# Reading a nanobody interface on the HicA toxin, one mutation at a time

The target is a HicA family toxin from Burkholderia cepacia, the toxin half of a type II toxin-antitoxin system. The sequence used here may be only one domain of it.

Target sequence: MKTKHARTLSAIYTKPTLGGIVFADIEALVVALGGSIHEGAGSRIAFELNGTRRYLHRPHPGKEAKRYQVEDVRDWFNEMGIKP

The binder is a nanobody, a single antibody domain that reaches its target mainly through three loops, CDR1, CDR2 and CDR3.

Starting nanobody: QVQLVESGGGSVQAGGSLRLSCAASGTISSFFLVGWFRQAPGKEREGVAALIIALEITYYADSVKGRFTVSLDNAKNTVYLQMNSLKPEDTALYYCAAVSKKVSFHLRESNYAYWGQGTQVTVSA

Co-folded model of the target and the binder:
Amino acid sequence: MKTKHARTLSAIYTKPTLGGIVFADIEALVVALGGSIHEGAGSRIAFELNGTRRYLHRPHPGKEAKRYQVEDVRDWFNEMGIKP
Amino acid sequence: QVQLVESGGGSVQAGGSLRLSCAASGTISSFFLVGWFRQAPGKEREGVAALIIALEITYYADSVKGRFTVSLDNAKNTVYLQMNSLKPEDTALYYCAAVSKKVSFHLRESNYAYWGQGTQVTVSA
């Protein structure tokens, strides 16, 4: 049975890119993979895993990741070889 | 005490395949990661692949991507490493390793607490 994190990873890889993925669920997936989230000024954050970082902004207002952010995370995971 | 025992090593010609097994004496689902490491003669031990047990997601070293696959059989407390398209450069002593706590570097050997004794893989040209 797939976990919520496994479903989030699958959703990140869905094409065409989904517009309804909750950003906090992406953050939770990164933490579940062992990664760290670093807070910057304002809405800025960085994800870190396996020695690489990806810089994003938390959505504001609203809670859903922008499609370009989902694509950015997908590209980052693909560079690491992390796939559903 | 948890023990890890590797098996399935052997000799094969380049282009061939082997499947390694890592059997755990304890409950394998209690680990965060199970990883495969290898050490060629005269070289430092290097990470090959690591499986995040709860998510069944694998992180691979660049040198093995597309050729090696990790899988889990929870019922048998066993993790497998399927090695395809083997090259002479893959010749090494292969180790299974595990860690219970969350770590952010999946292939850093110093993060792993439990180690098997290794199984030899030899790939002839």

Everything below, structures and outcomes alike, comes from computation; nothing has been measured in a laboratory. Residues are numbered sequentially along each chain.

The site on the target is mixed. Helical residues such as L9, A32 and L33 offer a greasy surface. Around it lie N50 and G51 in a loop, and the chain's tail from G81 to P84, where exposed backbone can accept or donate hydrogen bonds. In the starting model, the binder's F32 (CDR1) and I52 and L55 (CDR2) rest on the target's L33, I57 (CDR2) covers L9, and Y59 (CDR2) touches N50 and M80. From CDR3, S104, F105 and H106 gather around N50.

Each trial below changes the best design so far, called the reference, and is compared with it.

1. The first mutation is Y59E, in CDR2. In the reference, Y59 lies against the target's N50 and M80. Does swapping it for glutamate sacrifice binding strength? Yes, the prediction is a plain loss, and Y59 stays. E59 hydrogen-bonds to N50 and sits against G81 and I82, while the binder's T58 and Y60 gain hydrogen bonds to the tail. Those additions don't rescue it, perhaps because glutamate swaps an aromatic ring for a negative charge beside greasy I82.

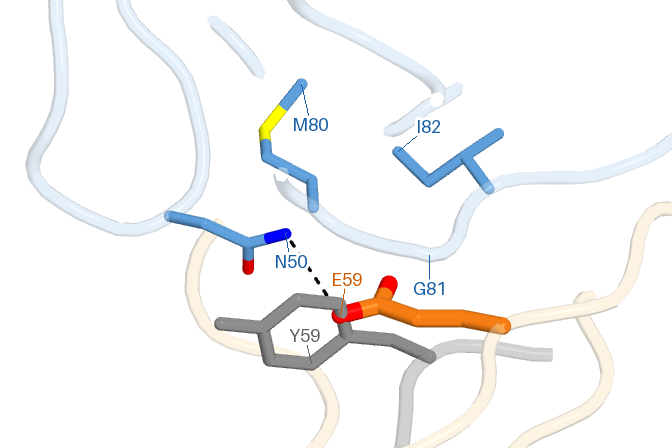
Y59E, with the old side chain in gray, the new one in orange and the target's N50, M80, G81 and I82 in blue. Each close-up shows one of several predicted models, with close polar atoms joined by dashes; the text goes by what most predictions agree on, which may be fewer bonds.

2. L107I is a subtle change in CDR3, where L107 only grazes the target's N50. Would you call this variant a gain or a loss for binding? Seemingly a loss, and a large one by prediction, so L107 stays. I107 grazes N50 just as lightly. Elsewhere, F32 lets go of the target's L33 and Y59 of N50, though L55 and Y59 find new neighbors in T3 and G81. Those shifts don't clearly explain so large a drop; the different shape of isoleucine may disturb the loop itself.

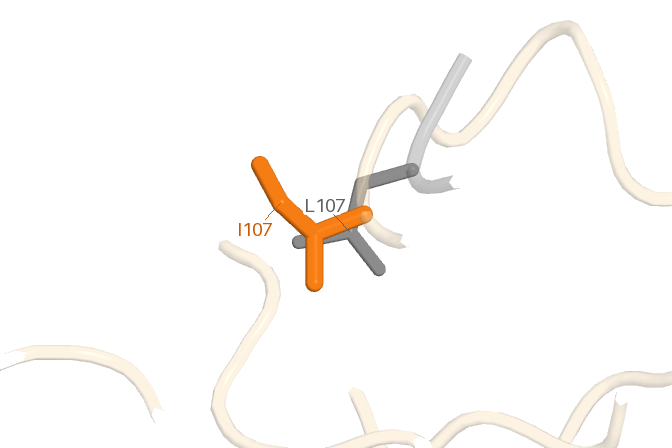
L107I, where no target residue is close enough to be drawn.

3. I52F puts an aromatic ring in CDR2, at a position where isoleucine rests on the target's L33. Tighter or looser binding? Tighter, according to the prediction, and F52 is carried forward into the reference. F52 covers the same L33. Nearby, T58 now hydrogen-bonds to K83 through both its backbone and its side chain, and Y59 reaches G81. A likely reason is that the larger ring offers more greasy surface to L33.

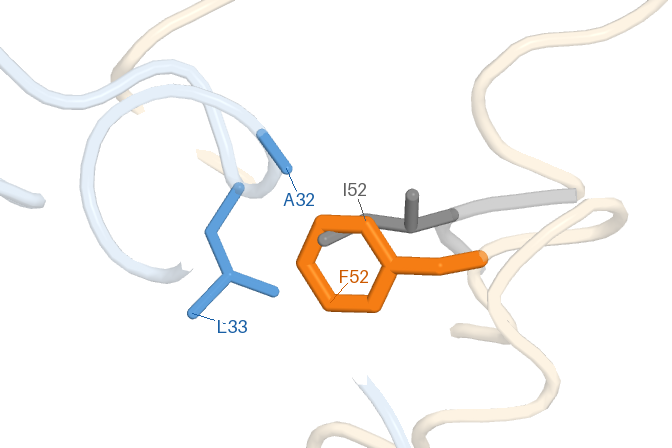
I52F beside the target's A32 and L33.

4. F52S takes that ring away again and leaves a small polar side chain in place of the one on L33. If you tried it, what would you anticipate? A steep decline, says the prediction, and F52 stays. S52 keeps no lasting contact with the target. L55 and Y59 shift onto L33, but F32 leaves it, and Y59 loses N50 and M80. Serine is probably too small and too polar to cover the greasy patch.

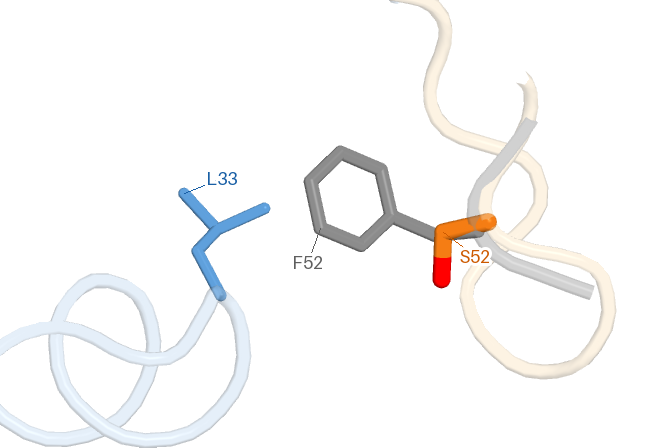
F52S beside the target's L33.

5. F52E tests a charged side chain at the same spot over L33. Does it sacrifice binding strength? Yes, heavily, by prediction, and F52 stays. The model doesn't settle on a trustworthy way for this variant to sit on the target, so there are no new contacts to interpret. A negative charge facing a greasy leucine is a plausible culprit.

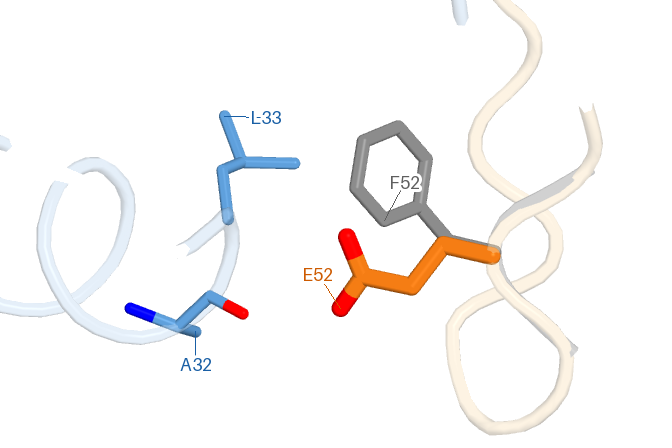
F52E laid onto the earlier design's pose, beside the target's A32 and L33.

6. T58S trims a single methyl group in CDR2. In the reference, T58 hydrogen-bonds to the backbone of the target's K83 with both its own backbone and its side chain. A gain or a loss, in your view? Seemingly a gain: binding is predicted to improve, and S58 joins F52 in the reference. The backbone-to-backbone bond remains, while the side chain's bond disappears. The contacts therefore don't explain the improvement, though the smaller side chain may simply fit more easily.

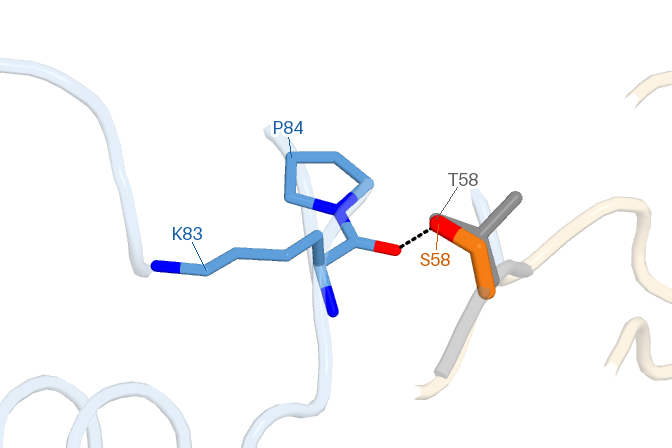
T58S beside the target's K83 and P84.

7. S104E enlarges and charges a CDR3 residue whose backbone pairs with the backbone of the target's N50. Tighter or looser? Looser, by a plain margin in the prediction, and S104 stays. E104 touches L49 and N50, and its side chain hydrogen-bonds to the backbone of N50 and G51, but the original backbone pairing is gone. The new glutamate also lies close to the target's E48, and repulsion between two negative charges may outweigh the added bonds.

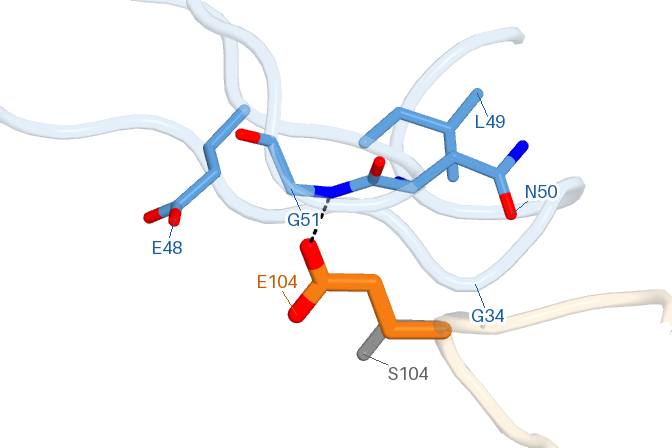
S104E beside the target's G34, E48, L49, N50 and G51.

8. F105Y adds a hydroxyl group to a CDR3 ring that lies on the target's N50 and G51. What outcome would you anticipate? Essentially no change is predicted, and the reference keeps F105. Y105 touches the same two residues. The aromatic ring probably does most of the work here, with the extra hydroxyl neither helping nor hurting.

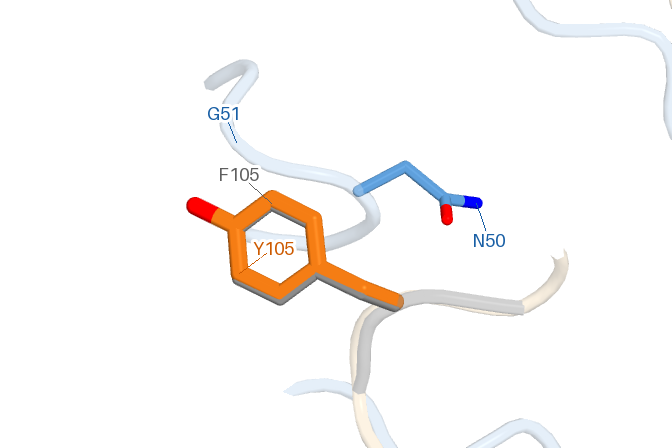
F105Y beside the target's N50 and G51.

9. F52I restores the starting residue at position 52, now in a design that also carries S58. F52 rests on the target's L33, and isoleucine could do so too. Is binding strength sacrificed? Yes, by a large margin in the prediction, and F52 stays. I52 does touch L33, but S58 loses its backbone bond to K83, and Y59 loses G81 and I82. F32 gains only G34. The smaller, non-aromatic side chain seems a poorer support for this part of CDR2.

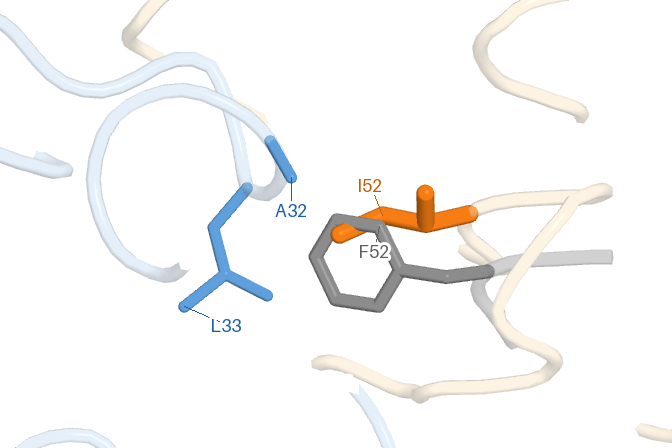
F52I beside the target's A32 and L33.

10. F52L offers a different greasy side chain in place of the ring on L33. Would you count it a gain or a loss? Seemingly a loss, again a large one by prediction, so F52 stays. L52 still rests on L33, and no other contact changes. The contact list can't account for the drop, but it fits the idea that this position favors an aromatic ring over a merely greasy side chain.

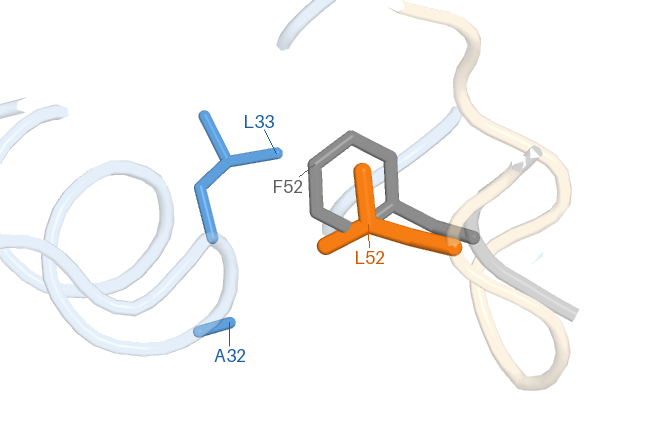
F52L beside the target's A32 and L33.

11. F105D replaces the CDR3 ring on N50 and G51 with a short, negatively charged side chain. Tighter or looser binding? Much looser, the prediction says, and F105 stays. D105 scarcely meets N50 and loses G51. Y59 gains a side-chain hydrogen bond to the backbone of M80, which isn't enough to compensate. The likely cost is the missing ring, since tyrosine, which keeps it, was tolerated here.

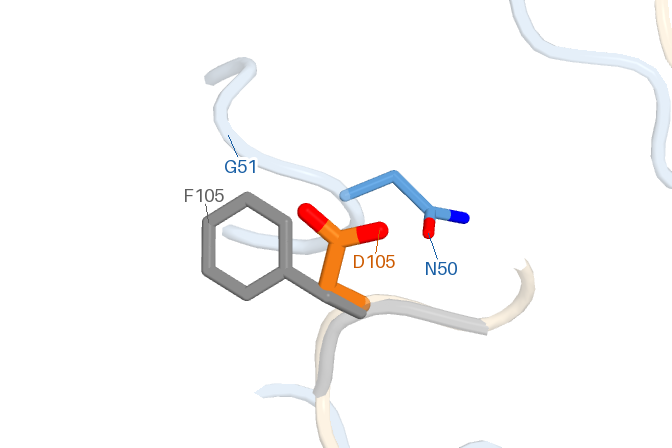
F105D beside the target's N50 and G51.

12. F32A cuts a CDR1 ring that rests on the target's L33 down to a single methyl group. What would you anticipate for binding? A large decline is predicted, and F32 stays. A32 of the binder has no lasting contact with the target. Y59 gains a hydrogen bond to the backbone of M80, and the binder's K102 moves against the target's own A32. Neither seems to replace the greasy bulk that was removed.

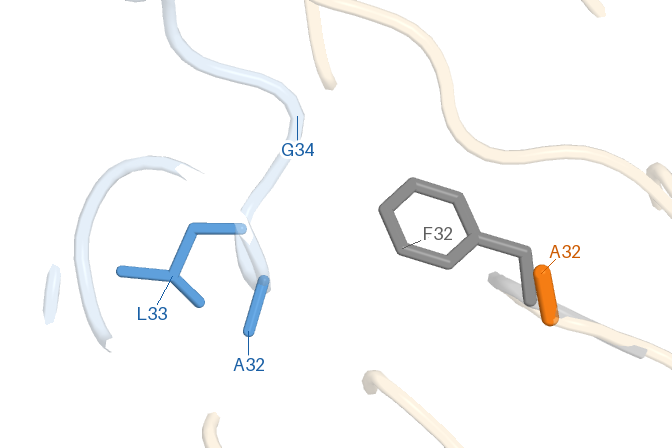
F32A beside the target's A32, L33 and G34.

13. Y59F removes only the hydroxyl from the CDR2 tyrosine, which in the current reference touches the target's N50, M80, G81 and I82. Does that sacrifice binding strength? No, strength is predicted to hold about level, and the reference keeps Y59. F59 touches the same four residues. The tyrosine's hydroxyl apparently contributes little here.

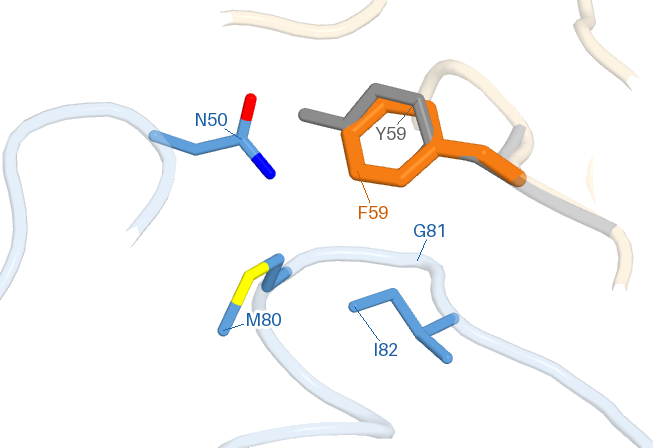
Y59F beside the target's N50, M80, G81 and I82.

14. I57F brings a larger, aromatic side chain to a CDR2 position where isoleucine nestles against the target's L9 and L33. A gain or a loss, would you say? Seemingly a loss, a plain one by prediction, and I57 stays. F57 keeps L9 but trades L33 for Y13, K83 and P84. Around it, L55 swaps A32 for A6 and L33, K102 meets A32, and K65 loses its hydrogen bond to the backbone of N78. The ring is probably too big for the space isoleucine fills.

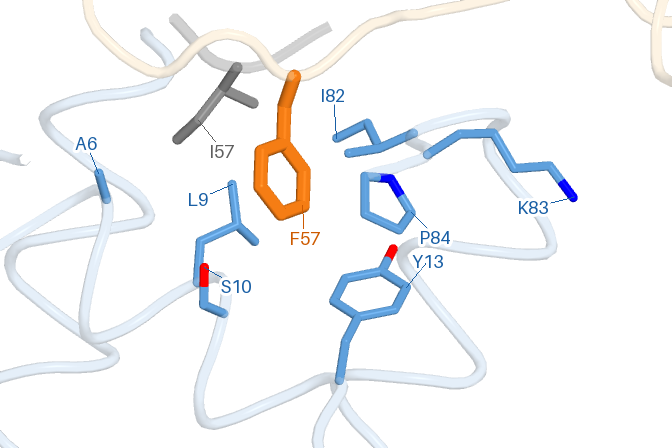
I57F beside target residues including A6, L9, Y13, I82, K83 and P84.

15. F52P puts a rigid, compact residue where the phenylalanine ring covers L33. Tighter or looser? Far looser, by prediction, and F52 stays. The model offers no arrangement on the target that can be relied on, so new contacts can't be read. Proline lacks the aromatic ring and also restricts the backbone, and either could be to blame.

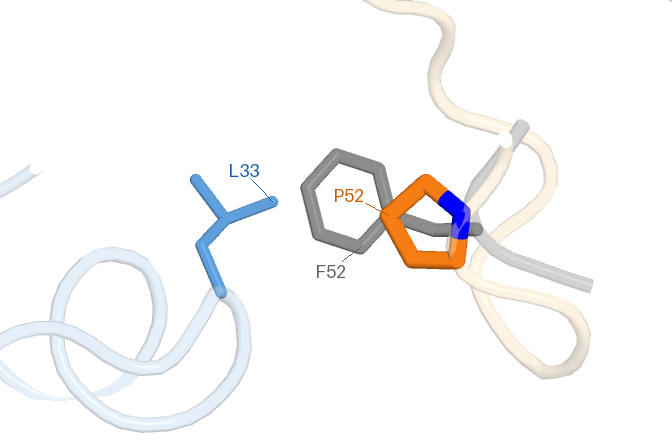
F52P beside the target's L33.

16. H106Y changes a busy CDR3 residue. The side chain of H106 hydrogen-bonds to N50 and to the backbone of L33, its backbone also bonds to N50, and it lies against L33, L49 and N50. What outcome would you anticipate? A plain decline is predicted, and H106 stays. Y106 keeps the bond to L33 and the backbone bond, but gives up L49 and the side-chain bond to N50 while reaching I82. Y59 gains bonds to N50 and M80, and F32 leaves L33. Tyrosine's extra size may be what unsettles the fit.

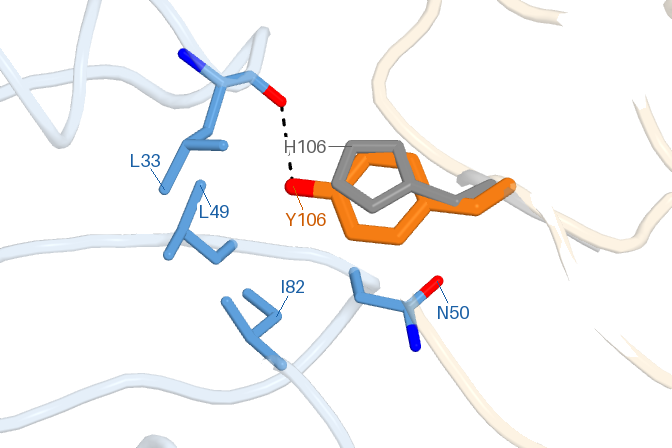
H106Y beside the target's L33, L49, N50 and I82.

17. I57Y tries a ring with a hydroxyl at the position that rests on L9 and L33. Is binding strength sacrificed? Yes, heavily, by prediction, and I57 stays. Y57 holds L9 and meets K83 but loses L33. K65 drops its bond to the backbone of N78, and H106 no longer lies against L33. As with phenylalanine here, excess bulk is the likely problem.

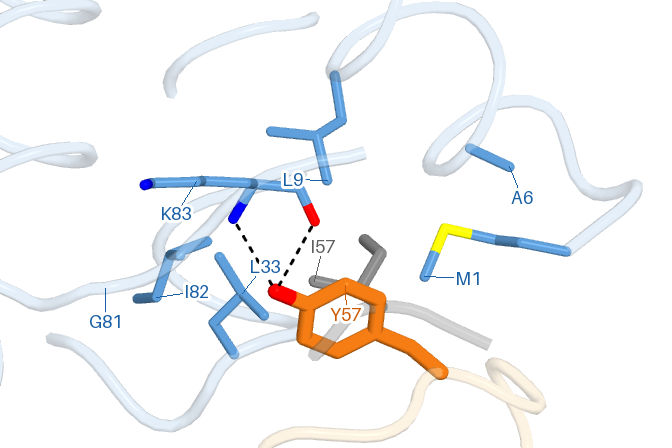
I57Y beside target residues including L9, L33, G81, I82 and K83.

18. Y59H swaps the CDR2 tyrosine, in touch with N50, M80, G81 and I82, for a smaller and more polar ring. Would you judge it a gain or a loss? Seemingly a gain: binding is predicted to improve, and H59 enters the reference alongside F52 and S58. H59 stays against G81 and I82, and its side chain hydrogen-bonds to the backbone of M80. Contact with N50 is lost, as is K65's bond to the backbone of E79. A compact ring that can also hydrogen-bond may suit this mix of greasy side chain and open backbone.

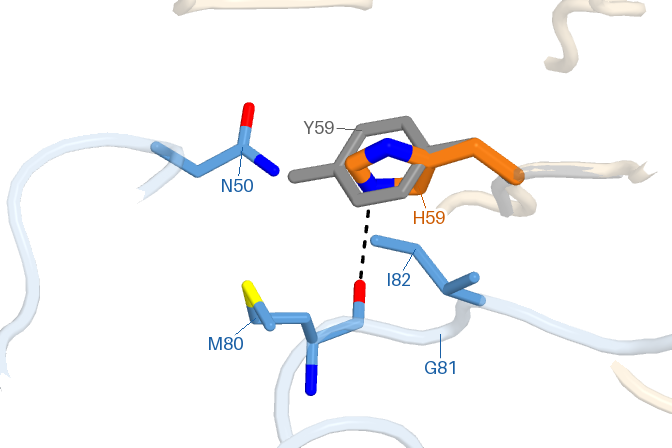
Y59H beside the target's N50, M80, G81 and I82.

19. H106L gives up a polar ring for a greasy side chain in CDR3. H106 bonds through its side chain to N50 and the backbone of L33, bonds through its backbone to N50, and lies on L49 and N50. Tighter or looser? Neither, really; the prediction is about even, and the reference keeps H106. L106 loses both side-chain bonds but keeps the backbone bond and its place on L49 and N50. F52 gains I82 and S58 gains a side-chain bond to K83's backbone, while F32 leaves L33 and H59 leaves G81. Leucine's greasy contact may offset the lost bonds.

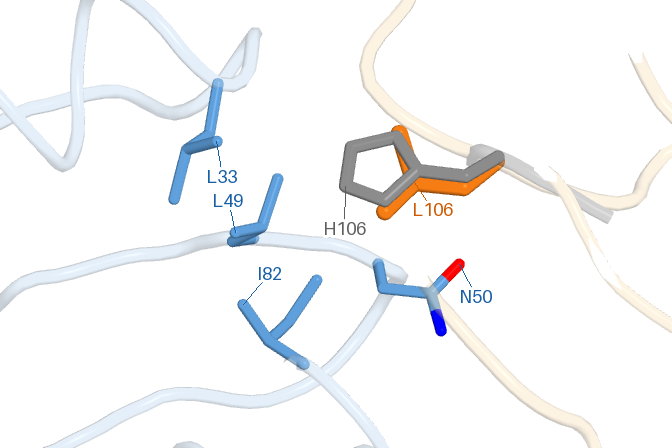
H106L beside the target's L33, L49, N50 and I82.

The best design overall is therefore the starting nanobody with I52F, T58S and Y59H. It is predicted to bind far better than the start, in a confidently modelled pose.

Final nanobody: QVQLVESGGGSVQAGGSLRLSCAASGTISSFFLVGWFRQAPGKEREGVAALFIALEISHYADSVKGRFTVSLDNAKNTVYLQMNSLKPEDTALYYCAAVSKKVSFHLRESNYAYWGQGTQVTVSA

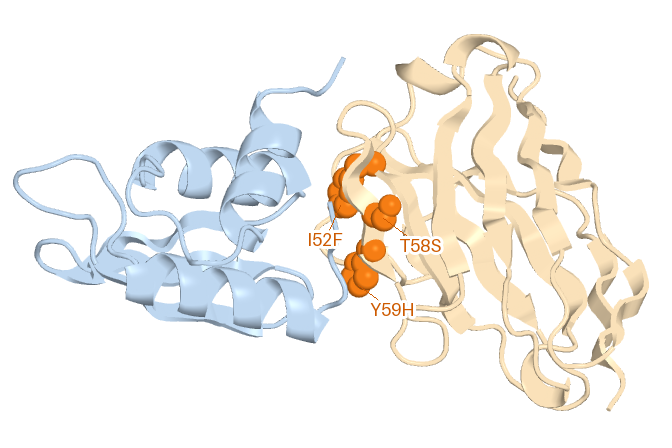
The whole final complex, with the target in pale blue, the binder in pale orange and the side chains that differ from the start as orange spheres.

What does this target want from a binder? The predictions favor, above all, aromatic cover over L33. At position 52, phenylalanine outperforms isoleucine, leucine, serine, glutamate and proline, so greasiness alone doesn't seem to be enough. F32 also appears important, though only alanine was tried there. Position 57, over L9 and L33, favors isoleucine's modest bulk over the larger rings of phenylalanine and tyrosine.

Near the tail, position 59 favors an uncharged ring: histidine comes out best, tyrosine and phenylalanine are about equal, and glutamate is worse. At 58, serine is favored over threonine, for reasons the contacts leave open. Around N50 and G51, position 105 needs an aromatic side chain, with or without a hydroxyl, and not aspartate. Position 106 accepts histidine or leucine but not tyrosine, so its side-chain hydrogen bonds look dispensable. At 104, small serine is favored over glutamate, which brings a negative charge near E48. L107 is best left alone, even though it hardly meets the target.

The broader lesson is to avoid acidic side chains at the positions tested here, and not to judge a mutation by its number of contacts. Several variants gained hydrogen bonds and were still predicted to bind less well.